# Fitting a helical minibinder to PrtR

Binding a surface of strands and loops poses a chemical problem: nonpolar side chains must be buried without stranding the charges and backbone groups beside them. The target here is PrtR, an HTH-type transcriptional regulator from Pseudomonas, and its site mixes all three.

Target sequence: MVGLDSTWLEKNDLSSDIITVPFLVEIEMSPRMEGRMPIAVNNEKKFPFSRSQLAAEGIKPDVARCVLVSDNSMGPVIPKGSVVGIDTSTIRVNNGDIYAVDHAGQLRVKQLYKLPGGGLRLRSFNRDEHSSEKFSHQVVLDPNDGITIIGRVFWISAFR

Starting binder: MRHFYNRSKRGLIYLLEEGDVKKALGVYESMALYAGRYEEYRKELAQIKSAFDKNTKEAFEKLVEKLKAN

Modelled complex:
């Protein structure tokens, strides 16, 4: 409220490098609406990043989004509760990279691989070795069962 | 993309009819992120944006009628 001295302004110059990035969230299912709701931007929940660090990585702030990892499918590498940063401008699949995806209305984080013939393989890091999902393949052939790539994960933040 | 867009559009219509403008804006912003790079959706996305810029009940009602028509 009161005026700033030059020292405070110098600290605010560093604070001007800090931007906030909104989260993507799954919208709660309404009893009145059948089917899955879309994933939405939540402008009331944000995560801070350095603008200069994003620029150094080639990530434009206005297309960066965050996702809170809500399950253990990417554990222990990306544990439940992690925040991941997503570059939504990068949807081209590089084998082995990690992406946020909308899988039949569910927001998930998966390692992606291209298949011969144009399909995708979605891999979970969690190696519950008796799980039925070991190296399962998902092929985007049916529009109602399809997958939308939201963007490439460029940042992972977790307490260990 | 087409089925993701259509599902998002149905969700947008539902939320606007329920009066949940805040969640509806979040859905539009998600649609713009994913579909906005494709020319096919840009005109409709611009119409949606215009309604949010006006931010009136009348604008949203007109938008909903347009979206339901196509």
């Amino acid at each position: 409220m009161v005026g700033l001295d030059s020292t405070w302004l110098e600290k605010n110059d560093l604070s001007s490098d800090i931007i906030t990035v909104p989260f993507l969230v799954e919208i709660e299912m309404s009893p009145r609406m059948e089917g899955r709701m879309p994933i939405a931007v939540n402008n009331e929940k944000k995560f801070p990043f350095s603008r200069s660090q994003l620029a150094a990585e080639g990530i434009k702030p206005d297309v960066a989004r965050c996702v809170l990892v809500s399950d253990n499918s990417m554990g222990p590498v990306i544990p439940k509760g992690s925040v991941v940063g997503i570059d939504t401008s990068t949807i081209r699949v590089n084998n082995g990279d990690i992406y946020a995806v909308d899988h039949a209305g569910q927001l998930r984080v998966k390692q992606l691989y291209k298949l011969p013939g144009g399909g995708l393989r979605l891999r979970s890091f969690n190696r519950d070795e008796h799980s039925s999902e070991k190296f399962s393949h998902q092929v985007v052939l049916d529009p109602n069962d399809g997958i939308t790539i939201i963007g490439r994960v460029f940042w992972i933040s977790a307490f260990r | 993309m087409r089925h993701f867009y259509n599902r998002s559009k149905r969700g947008l219509i539902y939320l606007l009819e329920e009066g949940d403008v805040k969640k509806a804006l979040g859905v539009y912003e998600s649609m713009a992120l994913y579909a906005g790079r494709y020319e096919e959706y840009r005109k409709e996305l611009a119409q949606i944006k215009s309604a949010f810029d006006k931010n009136t009940k009348e604008a949203f009602e007109k938008l909903v009628e347009k979206l339901k028509a196509n």

Every structure and every effect on binding described here comes from computation, not experiment. The 70-residue binder meets the target mainly through its first two helices. Each variant is built on and compared with the baseline, the best design so far.

## R to L at position 7, S to D at position 8, L to K at position 33

This variant is predicted to be severely damaging, and no reliable pose emerges. In the baseline, R7 and S8 on helix 1 only graze the target, while L33 on helix 2 rests against target V63, R65 and T88. A lysine could be repelled by that arginine, but the three mutations cannot be separated.

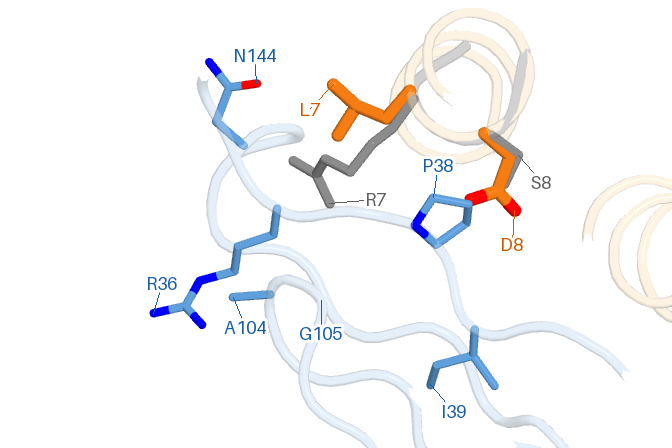
R to L at position 7 and S to D at position 8, overlaid on the earlier pose near target R36 and P38, with old side chains gray, new ones orange and target residues blue. Each close-up shows one of several predicted models, with close polar atoms joined by dashes; some don't hold up in repeat predictions, and the text doesn't count them.

## G to I at position 26

The calculation strongly disfavors this mutation and finds no convincing pose. Binder G26, on helix 2, makes a backbone-to-backbone hydrogen bond with target V41. So close an approach probably leaves no room for a branched side chain.

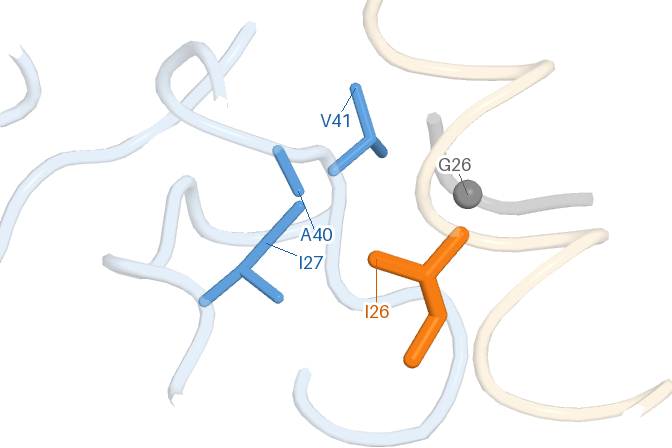
G to I at position 26, with target I27, A40 and V41.

## R to Q at position 7, R to D at position 10

Predicted binding is reduced. Both helix 1 positions touch the target only lightly, before and after. Elsewhere, binder Y14 loses its hydrogen bond to target S30, and binder L33 leaves target V63. The shift toward negative charge may matter, but the local contacts offer little explanation.

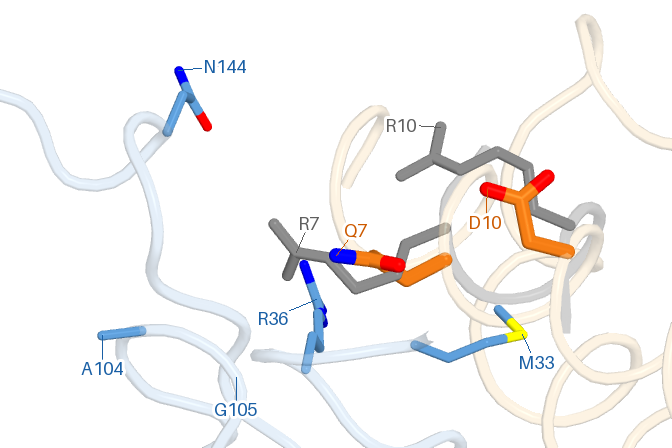
R to Q at position 7 and R to D at position 10, with target M33 and R36.

## H to N at position 3, G to A at position 11, S to V at position 30

Predicted binding is greatly improved, and this variant becomes the baseline. Position 3 still just brushes target N144. On helix 1, A11 packs against target M29 and P38, where glycine made only glancing contacts. On helix 2, V30 trades serine's hydrogen bond to the target I39 backbone for packing on I39, and still touches target A40.

Binder F4 also gains contact with target I39 and I150. Better nonpolar fit and alanine's preference for helices are plausible causes, though this variant singles out no mutation.

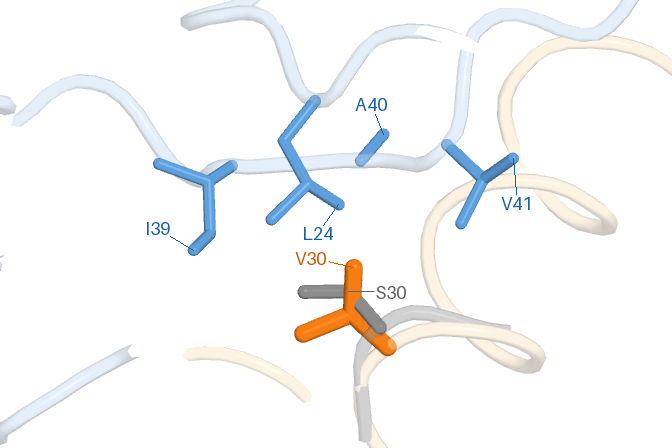
S to V at position 30, with target L24, I39, A40 and V41.

## L to V at position 12, Y to L at position 34

The pair is predicted to be beneficial and is carried forward. Position 12 has no stable target contact with either residue. On helix 2, L34 keeps tyrosine's packing on target I150, while giving up a hydrogen bond to its backbone and contact with target T88. Binder V27 now reaches target A40, and binder R37 reaches target I91. The smaller leucine may let the helix settle, although V12 could contribute indirectly.

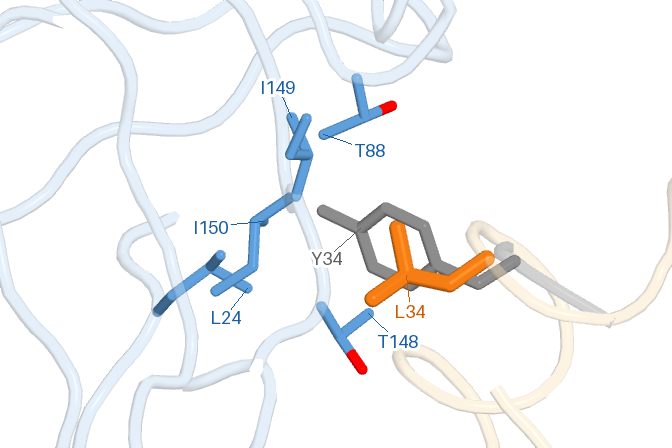
Y to L at position 34, with target T88, T148 and I150.

## F to K at position 4, L to Y at position 33

This combination is predicted to be deleterious. F4, on helix 1, lay against target D102 and T148; K4 instead forms a salt bridge with D102 and hydrogen bonds nearby. Y33 contacts target T88 and I150 in place of V63 and R65. The pose shifts, and binder R7 loses the salt bridge to target D102 that it makes in the baseline. New polar bonds apparently do not repay the disruption.

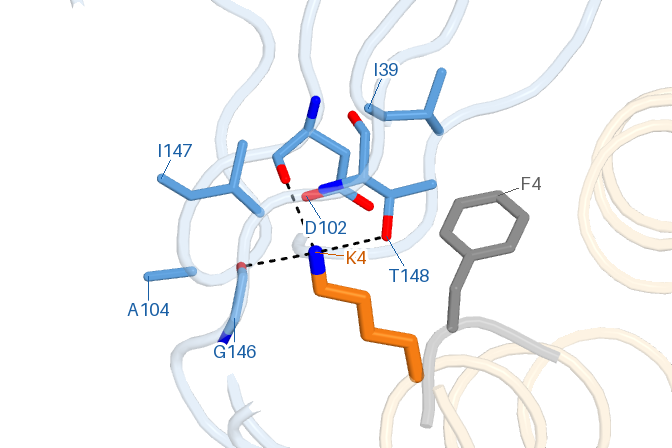
F to K at position 4, with target D102, G146 and T148.

## E to R at position 29, L to Y at position 33

Here predicted binding is sharply reduced. On helix 2, R29 still packs on target V41 but lacks glutamate's hydrogen bond to target N43. Y33 only skims target V41 and R65. Both variants with tyrosine here lose leucine's packing, suggesting that the ring fits poorly.

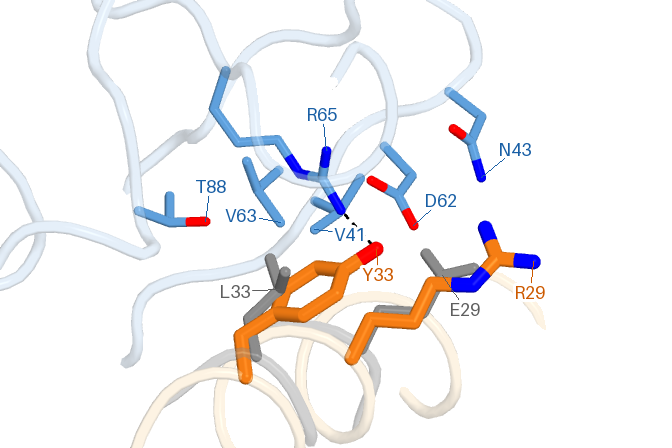
E to R at position 29 and L to Y at position 33, with target V41, N43, V63 and R65.

## V to I at position 30, L to Q at position 33

These mutations are predicted to be neutral, so the baseline stays. I30 keeps contact with target I39 and exchanges A40 for L24. Q33 replaces leucine's packing on target V63 and R65 with hydrogen bonds to R65, T88 and the D62 backbone, and also packs on T88. A flexible, uncharged amide seems able to use the polar groups around this patch.

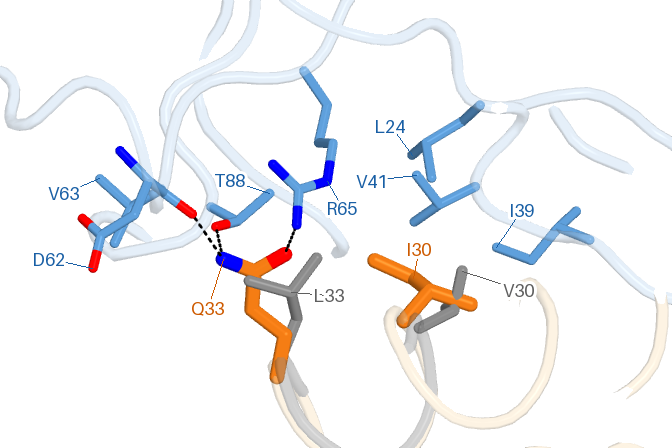
V to I at position 30 and L to Q at position 33, with target I39, D62, R65 and T88.

## E to D at position 29, V to G at position 30, L to I at position 33

The calculation heavily disfavors this set. D29 preserves the contacts with target V41 and N43, but G30 loses the packing on target I39 and A40, and I33 exchanges target V63 for T88. Binder F4 also leaves target D102 and T148. Glycine may leave a gap and loosen the helix, though its share of the loss is uncertain.

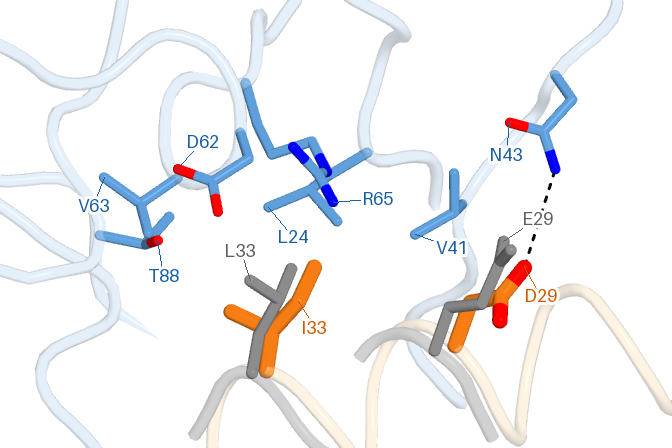
E to D at position 29 and L to I at position 33, with target V41, N43, R65 and T88.

## K to N at position 23, L to V at position 33

The variant is predicted to be damaging. Position 23, on helix 2, packs on target I27 with either residue. V33 touches target T88 but loses V63 and R65. Like isoleucine, valine branches close to the backbone, which may keep it from reaching where leucine does.

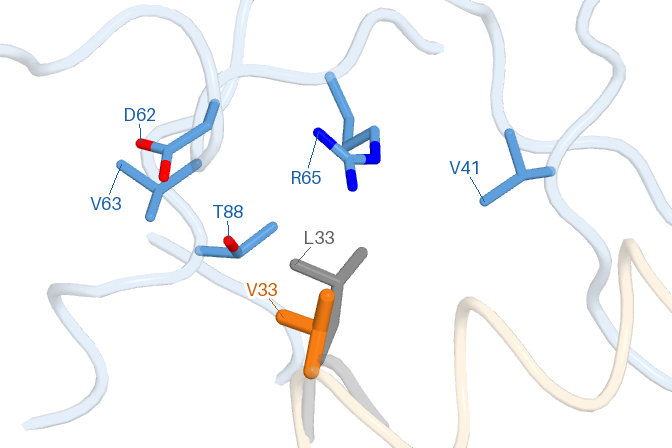
L to V at position 33, with target V63, R65 and T88.

## V to M at position 27

Predicted binding is reduced by this single mutation on helix 2. Valine packs on target A40, and methionine adds target I27 and P38. More contact need not mean better fit: the longer chain may crowd the interface or pay for lost flexibility.

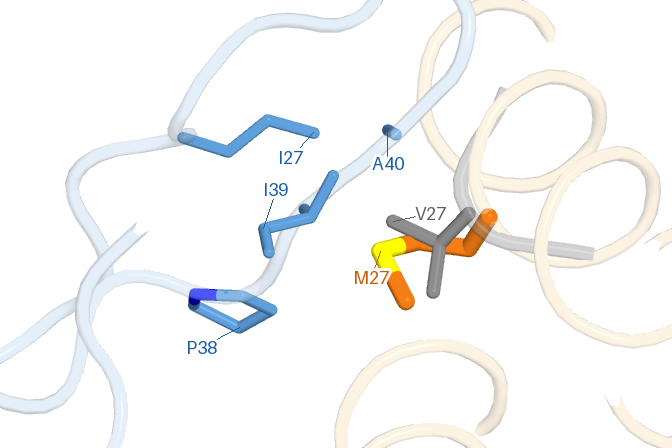
V to M at position 27, with target I27, P38 and A40.

## M to R at position 1, F to Y at position 4, E to Q at position 29

The calculation finds this variant tolerated, with no gain to carry forward. The terminal residue remains peripheral. Y4 keeps a ring against target D102 and T148 and adds a hydrogen bond to D102. Q29 reproduces glutamate's contacts with target V41 and N43, suggesting that hydrogen bonding matters more there than negative charge.

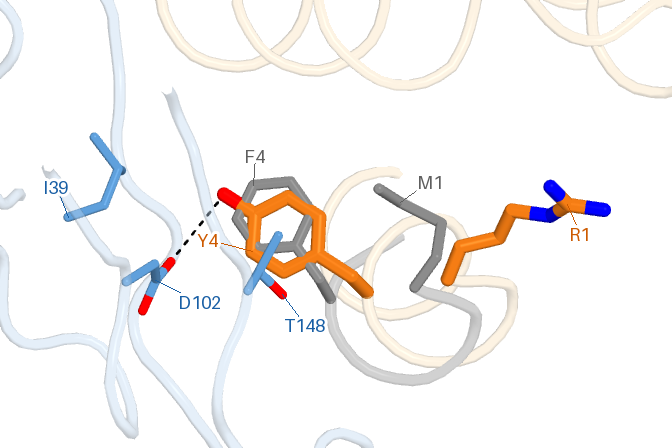
M to R at position 1 and F to Y at position 4, with target I39, D102 and T148.

## F to H at position 4, R to E at position 7

Together these are predicted to be deleterious. H4 keeps the packing on target D102 and T148 and hydrogen bonds to D102. Binder R7 packed on target R36, despite their like charges, and paired with D102; E7 makes only faint contacts. The lost salt bridge is a likely cause, though histidine may share responsibility.

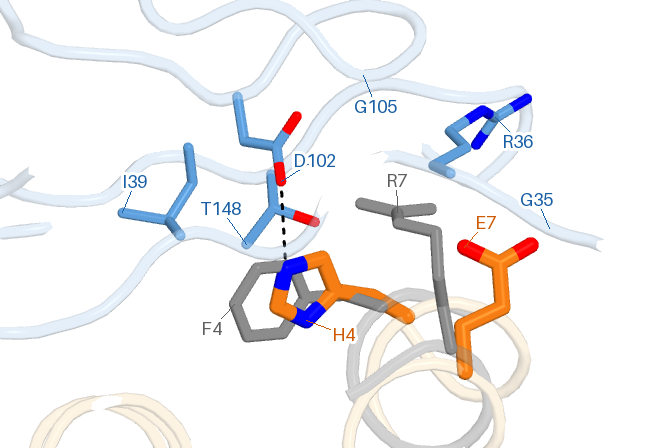
F to H at position 4 and R to E at position 7, with target R36, D102 and T148.

## F to V at position 4, K to M at position 23

Predicted binding is greatly reduced. V4 loses target D102 and scarcely reaches T148, while M23 keeps target I27 and adds A40. Farther away, binder L34 loses target I150, and binder R37 loses both its hydrogen bond to the target T88 backbone and its packing on I91. Removing the ring may unsettle that whole side of the interface.

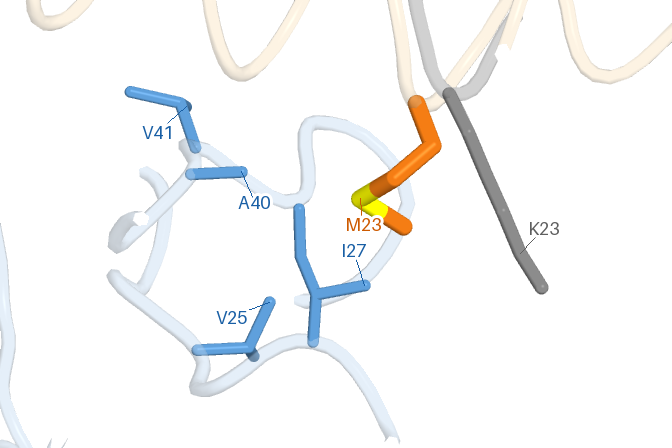
K to M at position 23, with target I27 and A40.

## K to M at position 23, L to T at position 34

Predicted binding is essentially unchanged, and the baseline is retained. M23 packs on target I27, as lysine does. T34 has little contact with target I150, but binder F4 now packs there, perhaps compensating. Since M23 is tolerated here, V4 becomes the likelier cause of the preceding loss.

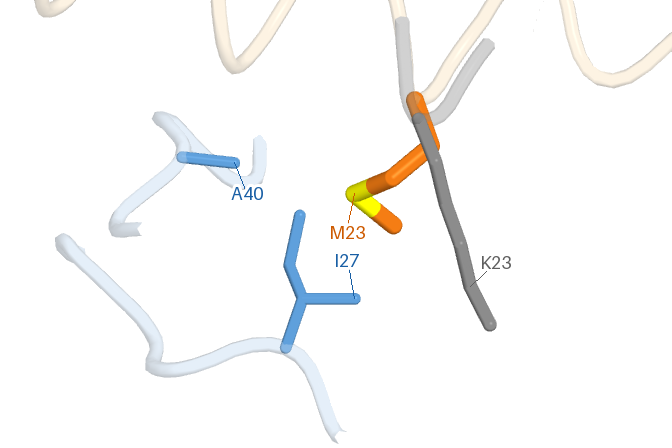
K to M at position 23, with target I27 and A40.

## F to Y at position 60

This mutation is predicted to be neutral and is not kept. Position 60 lies on helix 4, where neither ring has lasting target contact, so the added hydroxyl has no partner across the interface.

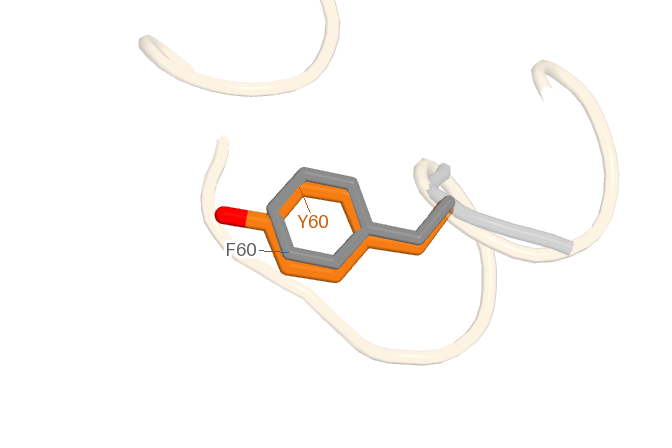
F to Y at position 60, with no target residue close enough to draw.

## V to S at position 30

The return to serine is predicted to be tolerated, and the baseline keeps valine. S30 packs on target I39 and A40 and restores the hydrogen bond to the I39 backbone. This suggests that the earlier large gain owed more to the mutations accompanying V30, most plausibly A11, although the background has since changed.

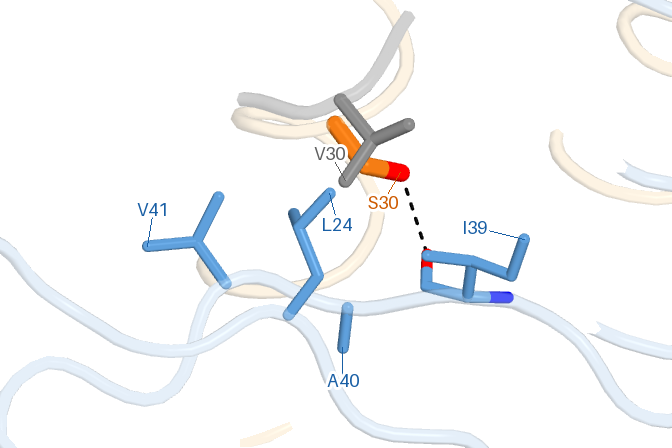
V to S at position 30, with target I39 and A40.

## E to D at position 18

This mutation is favored by the calculation and is kept. On helix 1, E18 paired with target R32 in the starting design but has no stable contact in the baseline. D18 forms that salt bridge, and binder Y14 gains packing on R32. The shorter side chain probably holds the same charge in a better position.

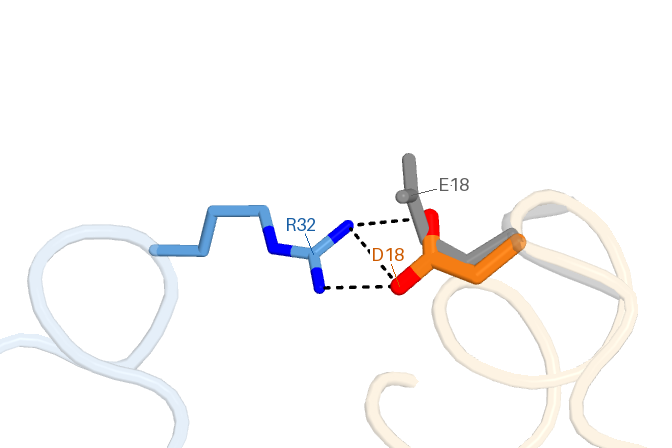
E to D at position 18, with target R32.

## The resulting design

This last variant is the best overall, with a confidently modelled interface and predicted binding far better than at the start. It carries N3, A11, V12, D18, V30 and L34.

Final binder: MRNFYNRSKRAVIYLLEDGDVKKALGVYEVMALLAGRYEEYRKELAQIKSAFDKNTKEAFEKLVEKLKAN

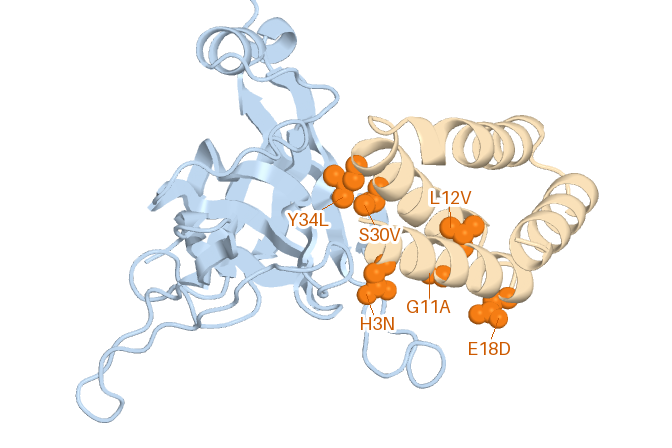
The final complex, with the target pale blue, the binder pale orange and side chains that differ from the start as orange spheres.

## What the predictions favor against PrtR

On helix 1, the predictions favor an aromatic F or Y at position 4 against target D102 and T148, with R7 pairing with D102. Binder A11, Y14 and L15 gather around target M29, and D18 meets target R32.

On helix 2, they favor G26 against the target V41 backbone and a compact V27 on target A40. Position 29 suits E or Q, hydrogen bonding to target N43, and position 30 accepts V, S or I beside target I39. Position 33 suits L or Q near target R65, and L34 covers target I150, though T is tolerated. Binder K22 and R37 add polar links to target E44 and the T88 backbone.

The clearest things to avoid are extra bulk at position 26 and a longer side chain at position 27. With less certainty, because they appear only in combinations, the predictions also disfavor V or K at position 4, loss of R7, R at position 29, G at position 30, and K, Y, I or V at position 33.